Client: The target is a YCII-related domain-containing protein from Candidatus Lokiarchaeota archaeon.

Target sequence: MIQNKKYFIGIIKPIREDFISNPTEAENKIMSEHFEYLKKLLKKDELLLAGPAINKENPFGIIIIKASSLGHAKELLFNDPSVKAKIQKVIEFEPFHVSLLKKLKD

Starting binder: MPLSPESQEVLERVRAALRDLEAAGIPLGYWWEFVFEAISEFYDALEADGGEPISEEEREEVKELANQIMDEAQREARAERAQ

Predicted structure:
């Protein structure tokens, strides 16, 4: 049996419309915790990719989670500090299939 | 407690990254991403080179200082944009 690895895409957005242009210091602190949370998932092999679509008019972030089940992936996504603190909201959460992926050089 | 030379260097890189972000016109709400990416990449590279690990306490202090530096840079950027 080949290891059964599943991926899930979450798309998140800022809740407050003015956030991208005018973040508060309290919001920035939570976002730094959000970064650290995602770094921890990455180290545990629970994150494939995360990053922002840089956009003033329709900002969003992509989080691709690696998990054995839908339920676990949902727990990982919604346990994000920025989601729990209601700075960001999850607007999409779906199973995701990696069809093509380029190896990135560091 | 005084910061290690390595931690002092990463904070200088944070300051440089913030100047670049302002010059490139990157919206303020994205600055935390680039700042914390820079910190993460620096410490990961240090550990990969076999360097002695920086304590968890010192790394937390660096993150706190980086937030303070970023907050000040954002306040300055807002003041300039209001003129």

Consultant: All structures and binding outcomes here are computational estimates, and none has been measured.

Client: What does F36L do to the binder?

Consultant: Predicted binding is much weaker. Leu36, on the binder's second helix, meets the target's Ser32 and Phe35 just as Phe36 does, so the contacts leave the drop unexplained.

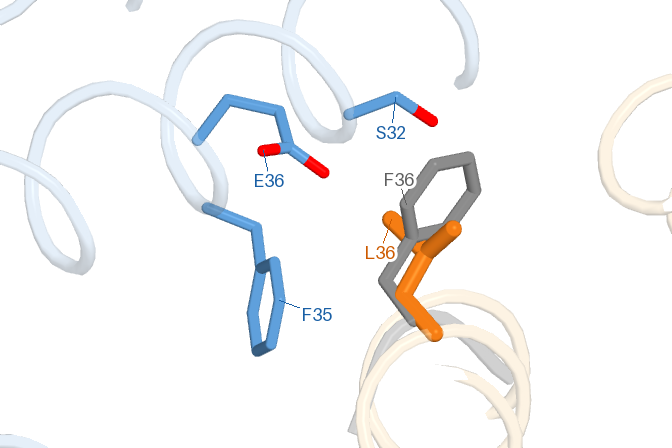
F36L beside target Ser32, Phe35 and Glu36, with the old side chain gray, the new one orange and target residues blue. In every panel, a dashed line is a polar contact in that particular model; the text counts only contacts that most of the models share.

Client: And F36N?

Consultant: It comes out about level in the prediction, so the parent, our best design so far, stays. Asn36 keeps both contacts and adds a hydrogen bond to target Ser32, while binder Asp71 gains one to target Asn28. An aromatic ring seems dispensable here.

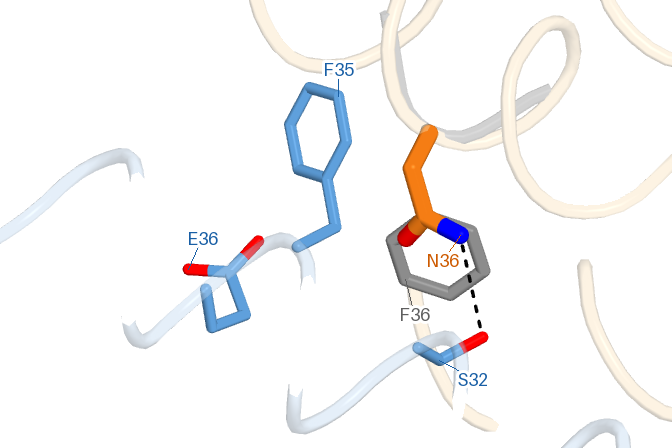
F36N with target Ser32, Phe35 and Glu36.

Client: How about D71R, on the third helix?

Consultant: Predicted binding is weaker. Asp71 sits against the target's like-charged Glu25, and arginine turns that into a salt bridge. However, binder Asn67 loses its hydrogen bond to target Ser32, which may offset the better charge match.

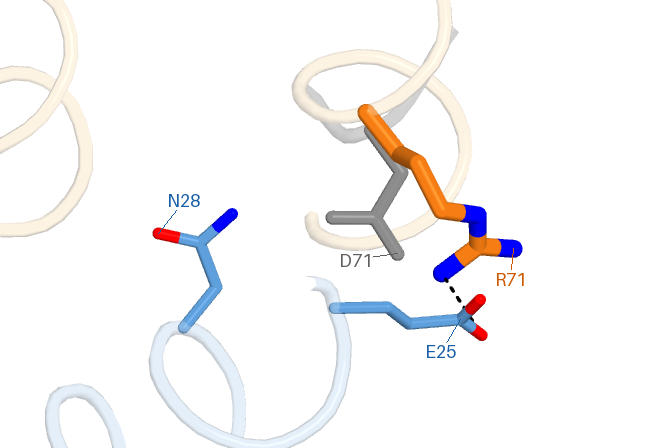
D71R near target Glu25 and Asn28.

Client: What about F36L, S40A and N67Y together?

Consultant: That variant falls far behind in the prediction. Ala40 gives up serine's contact with target Phe35 and hydrogen bond to Lys39, and binder Asp44 loses its salt bridge to that lysine. Tyr67 touches target Ser32 without hydrogen bonding. F36L is costly alone, so the others' share is unclear.

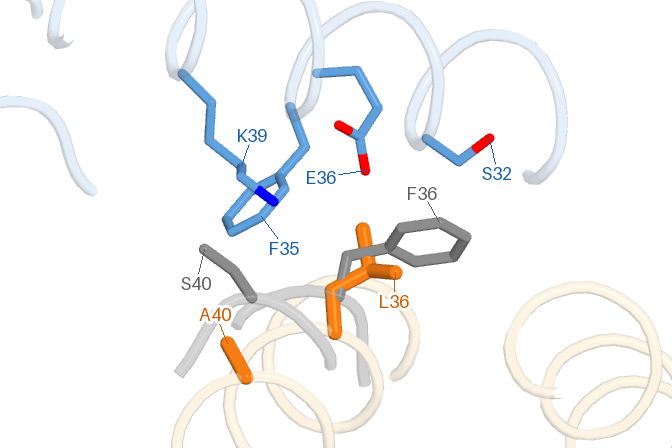
F36L and S40A with target Ser32, Phe35, Glu36 and Lys39.

Client: And D44E, M70H and D71Y?

Consultant: The prediction puts them behind the parent. Glu44 keeps aspartate's charge but only grazes target Lys39, suggesting that the salt bridge depends on side-chain length. His70 still meets target Asn28, and Tyr71 lies against Glu25 and Asn28, but binder Asn67 loses its hydrogen bond.

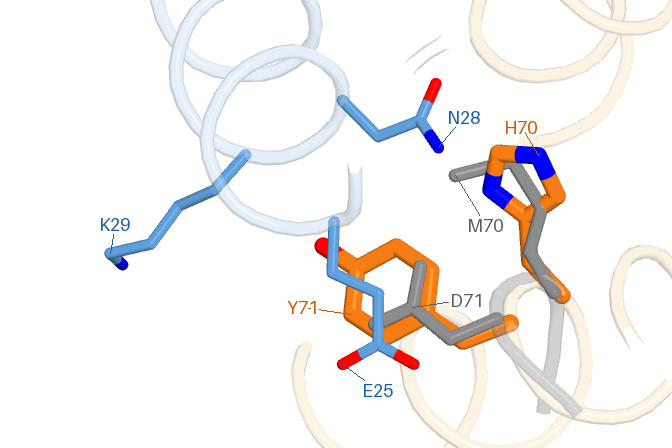
D71Y and M70H near target Glu25, Asn28 and Lys29.

Client: What happens with G29V, Y30F and E37T?

Consultant: Predicted binding is far weaker, with no reliable placement of the binder. In the parent, Gly29 forms a backbone hydrogen bond with target Ile20, Tyr30 bonds to the backbone of Ala53 and Asn55, and Glu37 touches Phe35. Losing tyrosine's hydroxyl or crowding the glycine site could each contribute.

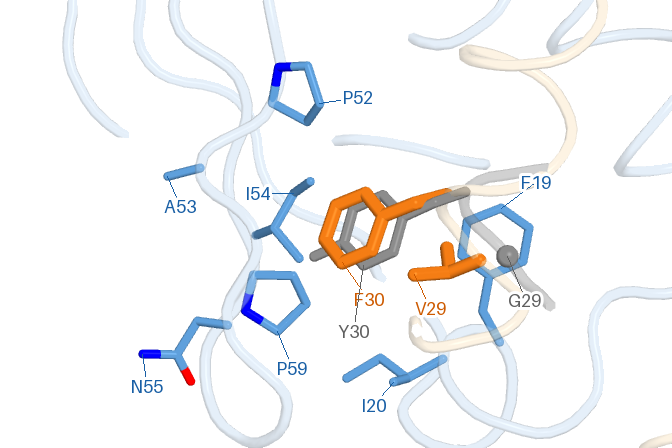
Y30F and G29V among target Phe19, Ile20, Pro52, Ala53, Ile54, Asn55 and Pro59.

Client: How do K63R, M70Y and R78A fare?

Consultant: They come out far behind in the prediction. Arg63 trades lysine's salt bridge with target Glu36 for a hydrogen bond to Ser32, which binder Asn67 stops bonding to. Tyr70 adds a hydrogen bond to target Asn28, but Ala78 loses arginine's bond to the Pro23 backbone. The losses may outweigh the gains.

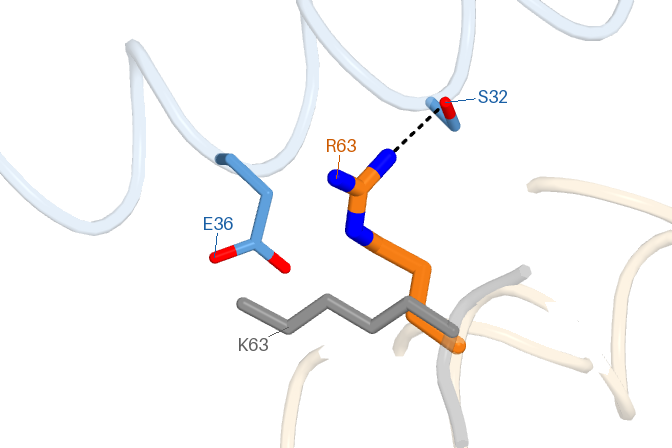
K63R with target Ser32 and Glu36.

Client: What about S40A, K63H and N67K?

Consultant: Predicted binding weakens sharply. The parent's polar links from these positions to target Lys39, Glu36 and Ser32, respectively, all fade to glancing contacts. Their combined loss is a plausible cause.

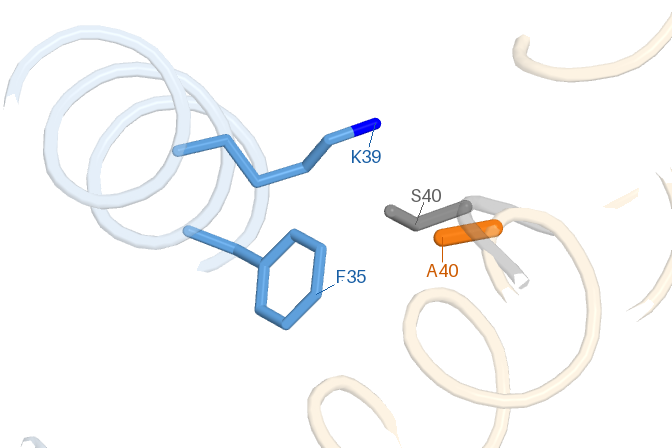
S40A beside target Phe35 and Lys39.

Client: And E33R, K63F and R75K?

Consultant: The variant trails by a wide margin in the prediction. Arg33 still meets target Pro52, though with the opposite charge. Phe63 touches target Glu36 but cannot form a salt bridge, and the shorter Lys75 loses arginine's bridge to Glu25. No single change can be blamed.

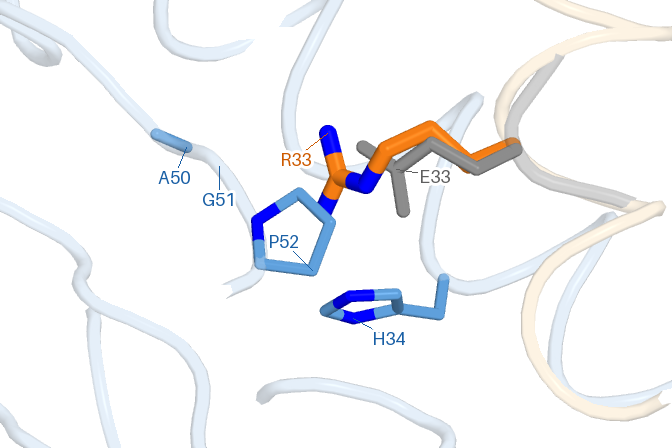
E33R near target His34, Ala50, Gly51 and Pro52.

Client: What does F36M do alone?

Consultant: Predicted binding is essentially unchanged, and the parent stays. Flexible Met36 keeps the contacts with target Ser32 and Phe35 and also reaches Glu36. Since methionine and asparagine are tolerated but leucine is not, hydrophobicity alone cannot explain this position.

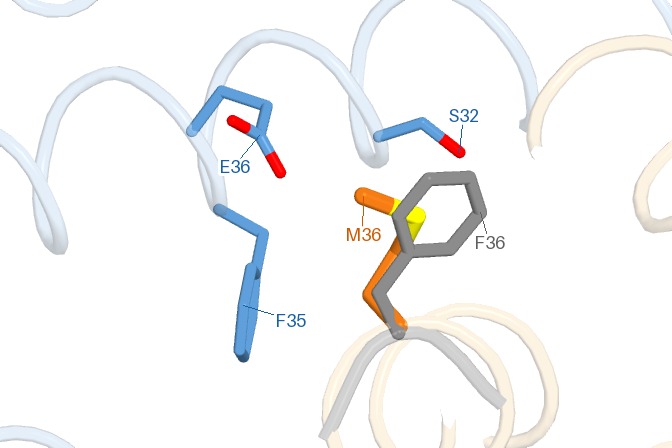
F36M with target Ser32, Phe35 and Glu36.

Client: How about P27V, Y30W, F34L and R75Y?

Consultant: They land far behind in the prediction, and the binder's position becomes uncertain. In the parent, loop residue Pro27 rests against target Ile20 and Lys56, Tyr30 and Phe34 meet Ile54, and Arg75 pairs with Glu25. Reshaping so much of that fit may be too disruptive.

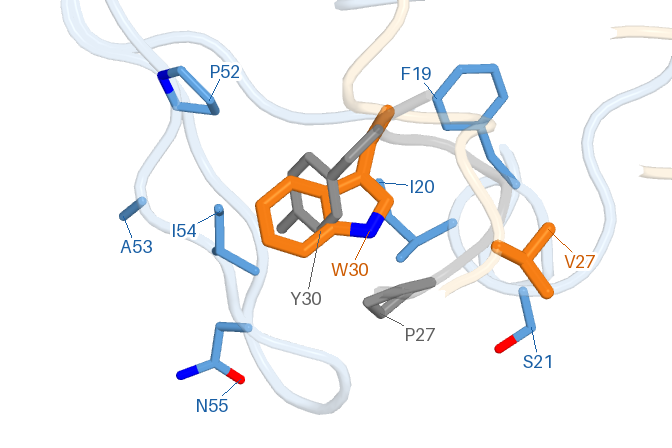
Y30W and P27V, laid onto the parent's pose, with target Phe19, Ile20, Ser21, Pro52, Ala53, Ile54 and Asn55.

Client: And L28Y, E33Q, K63E and Q74F?

Consultant: Predicted binding is much weaker, again without a trustworthy docked arrangement. The parent's Leu28 meets target Ile20 and Pro23, Glu33 touches Pro52, and Gln74 hydrogen bonds to Asn28. Phenylalanine cannot make that bond, and Glu63 might repel target Glu36, but these are only inferences.

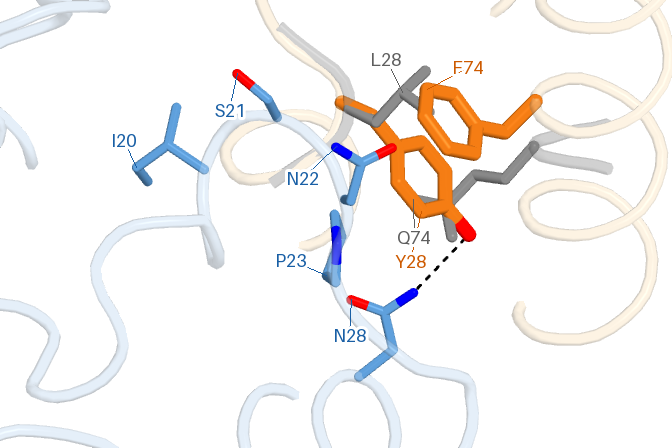
L28Y and Q74F with target Ile20, Ser21, Asn22, Pro23 and Asn28.

Client: What about D71N?

Consultant: It comes out ahead in the prediction and becomes the parent. Asn71 still touches target Glu25, without aspartate's negative charge, and hydrogen bonds to Asn28. Arginine also removes the repulsion yet fares worse, so the benefit probably comes from removing it while keeping a compact, polar shape.

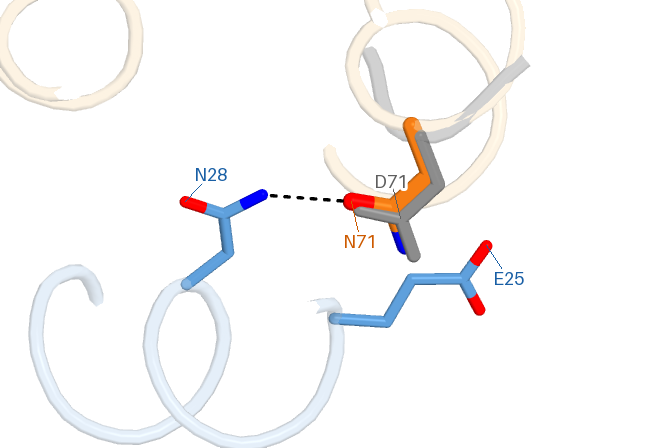
D71N near target Glu25 and Asn28.

Client: How do G29Y, W32I, K63R and N67H compare with that parent?

Consultant: Predicted binding is far weaker. Tyr29 spreads across the target around Phe19 and Pro59 but loses glycine's backbone bond to Ile20, and binder Pro27 and Tyr30 also leave Ile20. Ile32 keeps target Met31 but loses tryptophan's contacts with His34 and Phe35. Arg63 only brushes target Glu36, while His67 retains the bond to Ser32. The new contacts apparently cannot replace the old fit.

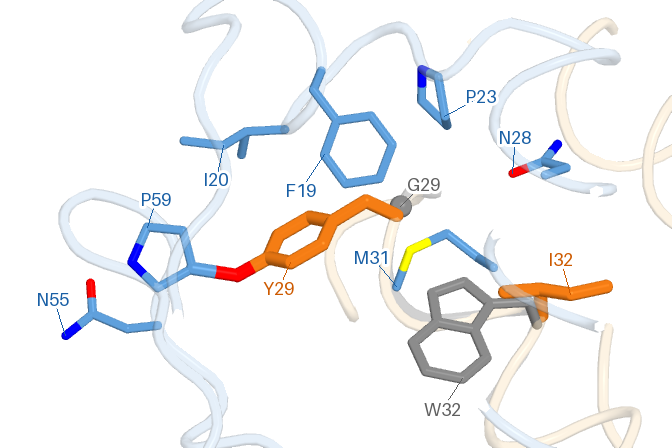
G29Y and W32I among target Phe19, Ile20, Pro23, Asn28, Met31, Asn55 and Pro59.

Client: And E22A, E33L and F36M?

Consultant: Predicted binding is stronger, and all three carry forward. Leu33 keeps glutamate's contact with target Pro52 and adds Phe35, a nonpolar pair that should suit leucine. Met36 again reaches target Glu36, though binder Asn67 loses its hydrogen bond. Position 22 makes no lasting contact and F36M alone is neutral, so E33L is a plausible but unproven contributor.

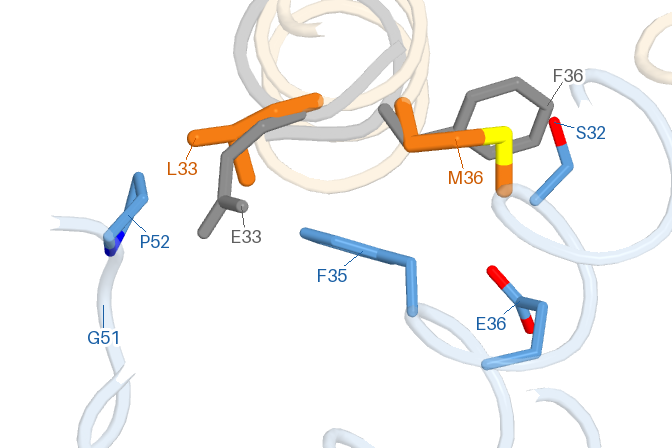
F36M and E33L with target Ser32, Phe35, Glu36, Gly51 and Pro52.

Client: What about F34V, S40Q, N67A and N71K?

Consultant: They fall well behind in the prediction. The smaller Val34 no longer reaches target Ile54, and Ala67 loses already faint contacts. Gln40 still bonds to target Lys39 but leaves Phe35, and binder Asp44 loses its salt bridge. Lys71 swaps the bond to target Asn28 for a bridge to Glu25, evidently too little to compensate.

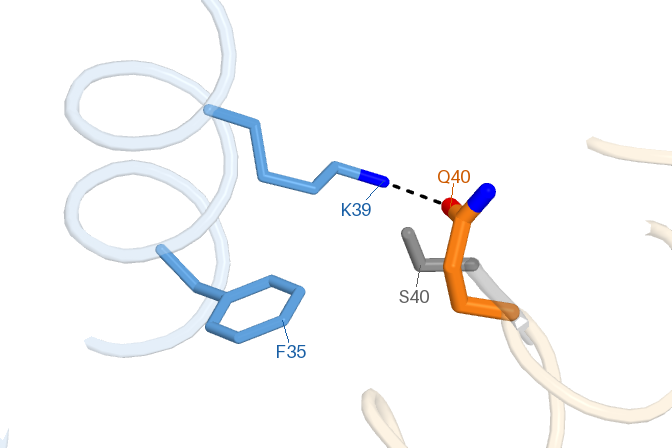
S40Q beside target Phe35 and Lys39.

Client: And P27A, L33A and N67Y?

Consultant: Predicted binding drops steeply, and the binder shifts. Ala27 keeps target Ile20 but loses Lys56, and Ala33 loses Phe35 and Pro52. Tyr67 gains a hydrogen bond to target Asn28, while binder Gly29's backbone bond moves from Ile20 to Phe19. Trimming two nonpolar contacts may let the interface slip.

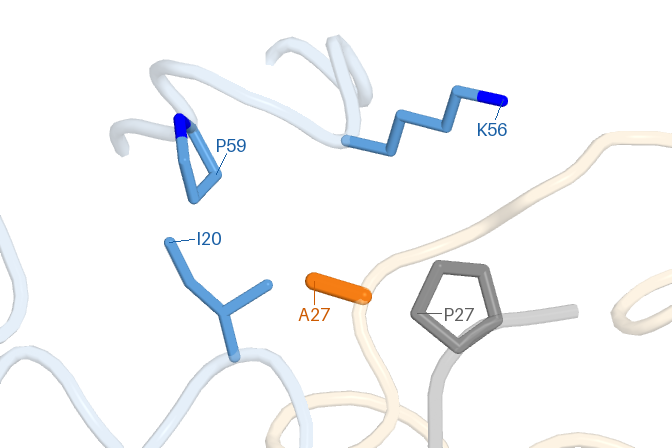
P27A near target Ile20, Lys56 and Pro59.

Client: How about A17L, G50R, K63R and N67V?

Consultant: This variant comes out ahead in the prediction and becomes the parent, though the contacts do not show why. Leu17 and Arg50 have no persistent target contact. Arg63 preserves the salt bridge to target Glu36, and Val67, like the asparagine it replaces, only skims the surface. Binder Tyr30 even loses target Pro52, and binder Phe34 loses Ile54.

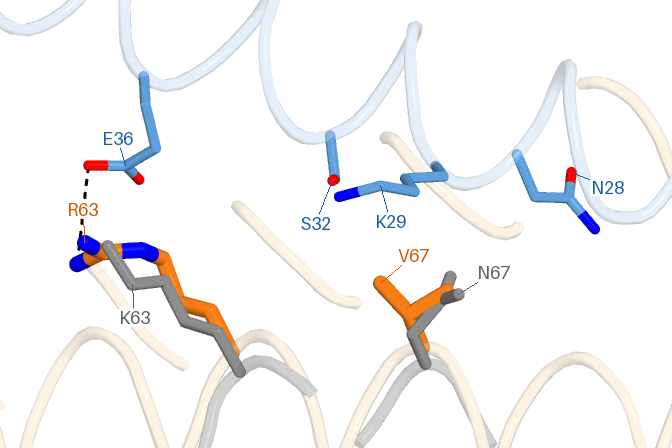
K63R and N67V with target Asn28, Lys29, Ser32 and Glu36.

Client: What does R75E do?

Consultant: The prediction is about even, so the parent stays. Glu75 loses arginine's salt bridge to target Glu25, suggesting that this bridge contributes little here.

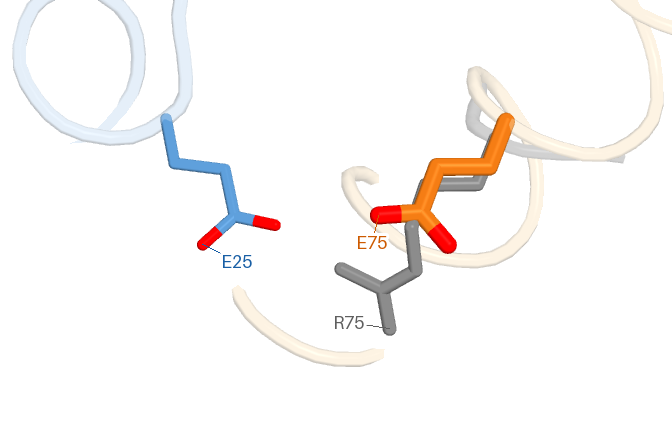
R75E near target Glu25.

Client: Which design is best overall?

Consultant: The one carrying A17L, E22A, E33L, F36M, G50R, K63R, N67V and D71N. Its predicted binding is far stronger than the starting binder's, with a confidently modelled interface.

Final binder: MPLSPESQEVLERVRALLRDLAAAGIPLGYWWLFVMEAISEFYDALEADRGEPISEEEREEVRELAVQIMNEAQREARAERAQ

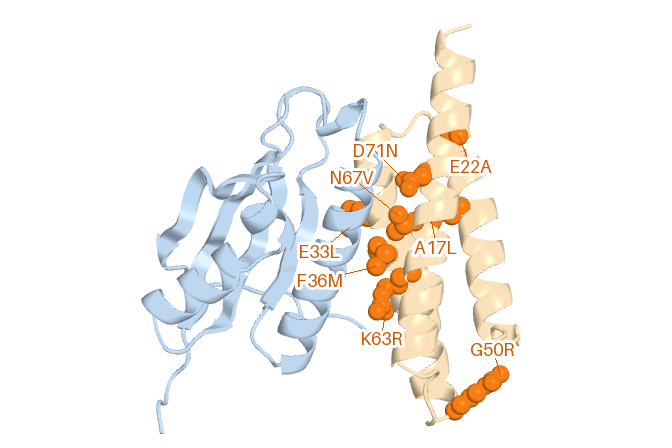
The whole final complex, with the target pale blue, the binder pale orange and side chains that differ from the start as orange spheres.

Client: So what does this target want from a binder?

Consultant: The predictions favor keeping binder Pro27, Leu28, Gly29 and Tyr30 fitted around target Ile20, with their backbone hydrogen bonds intact. Around target Phe35, they favor bulky Trp32 and nonpolar Leu33, with methionine at 36; phenylalanine or asparagine also serves there in the starting design.

The favored polar partners are binder Ser40 and Asp44 for target Lys39, a positive side chain at 63 for target Glu36, and neutral amides at 71 and 74 for target Asn28. Binder Arg78 bonds to the target's Pro23 backbone, while Arg75 appears replaceable.

They argue against leucine at 36, long positive side chains at 71, bulk at 29, and shrinking residues 32 to 34 or 40. Most of these preferences come from combined changes, so the evidence is firmest at positions 36, 71 and 75, where changes appear alone.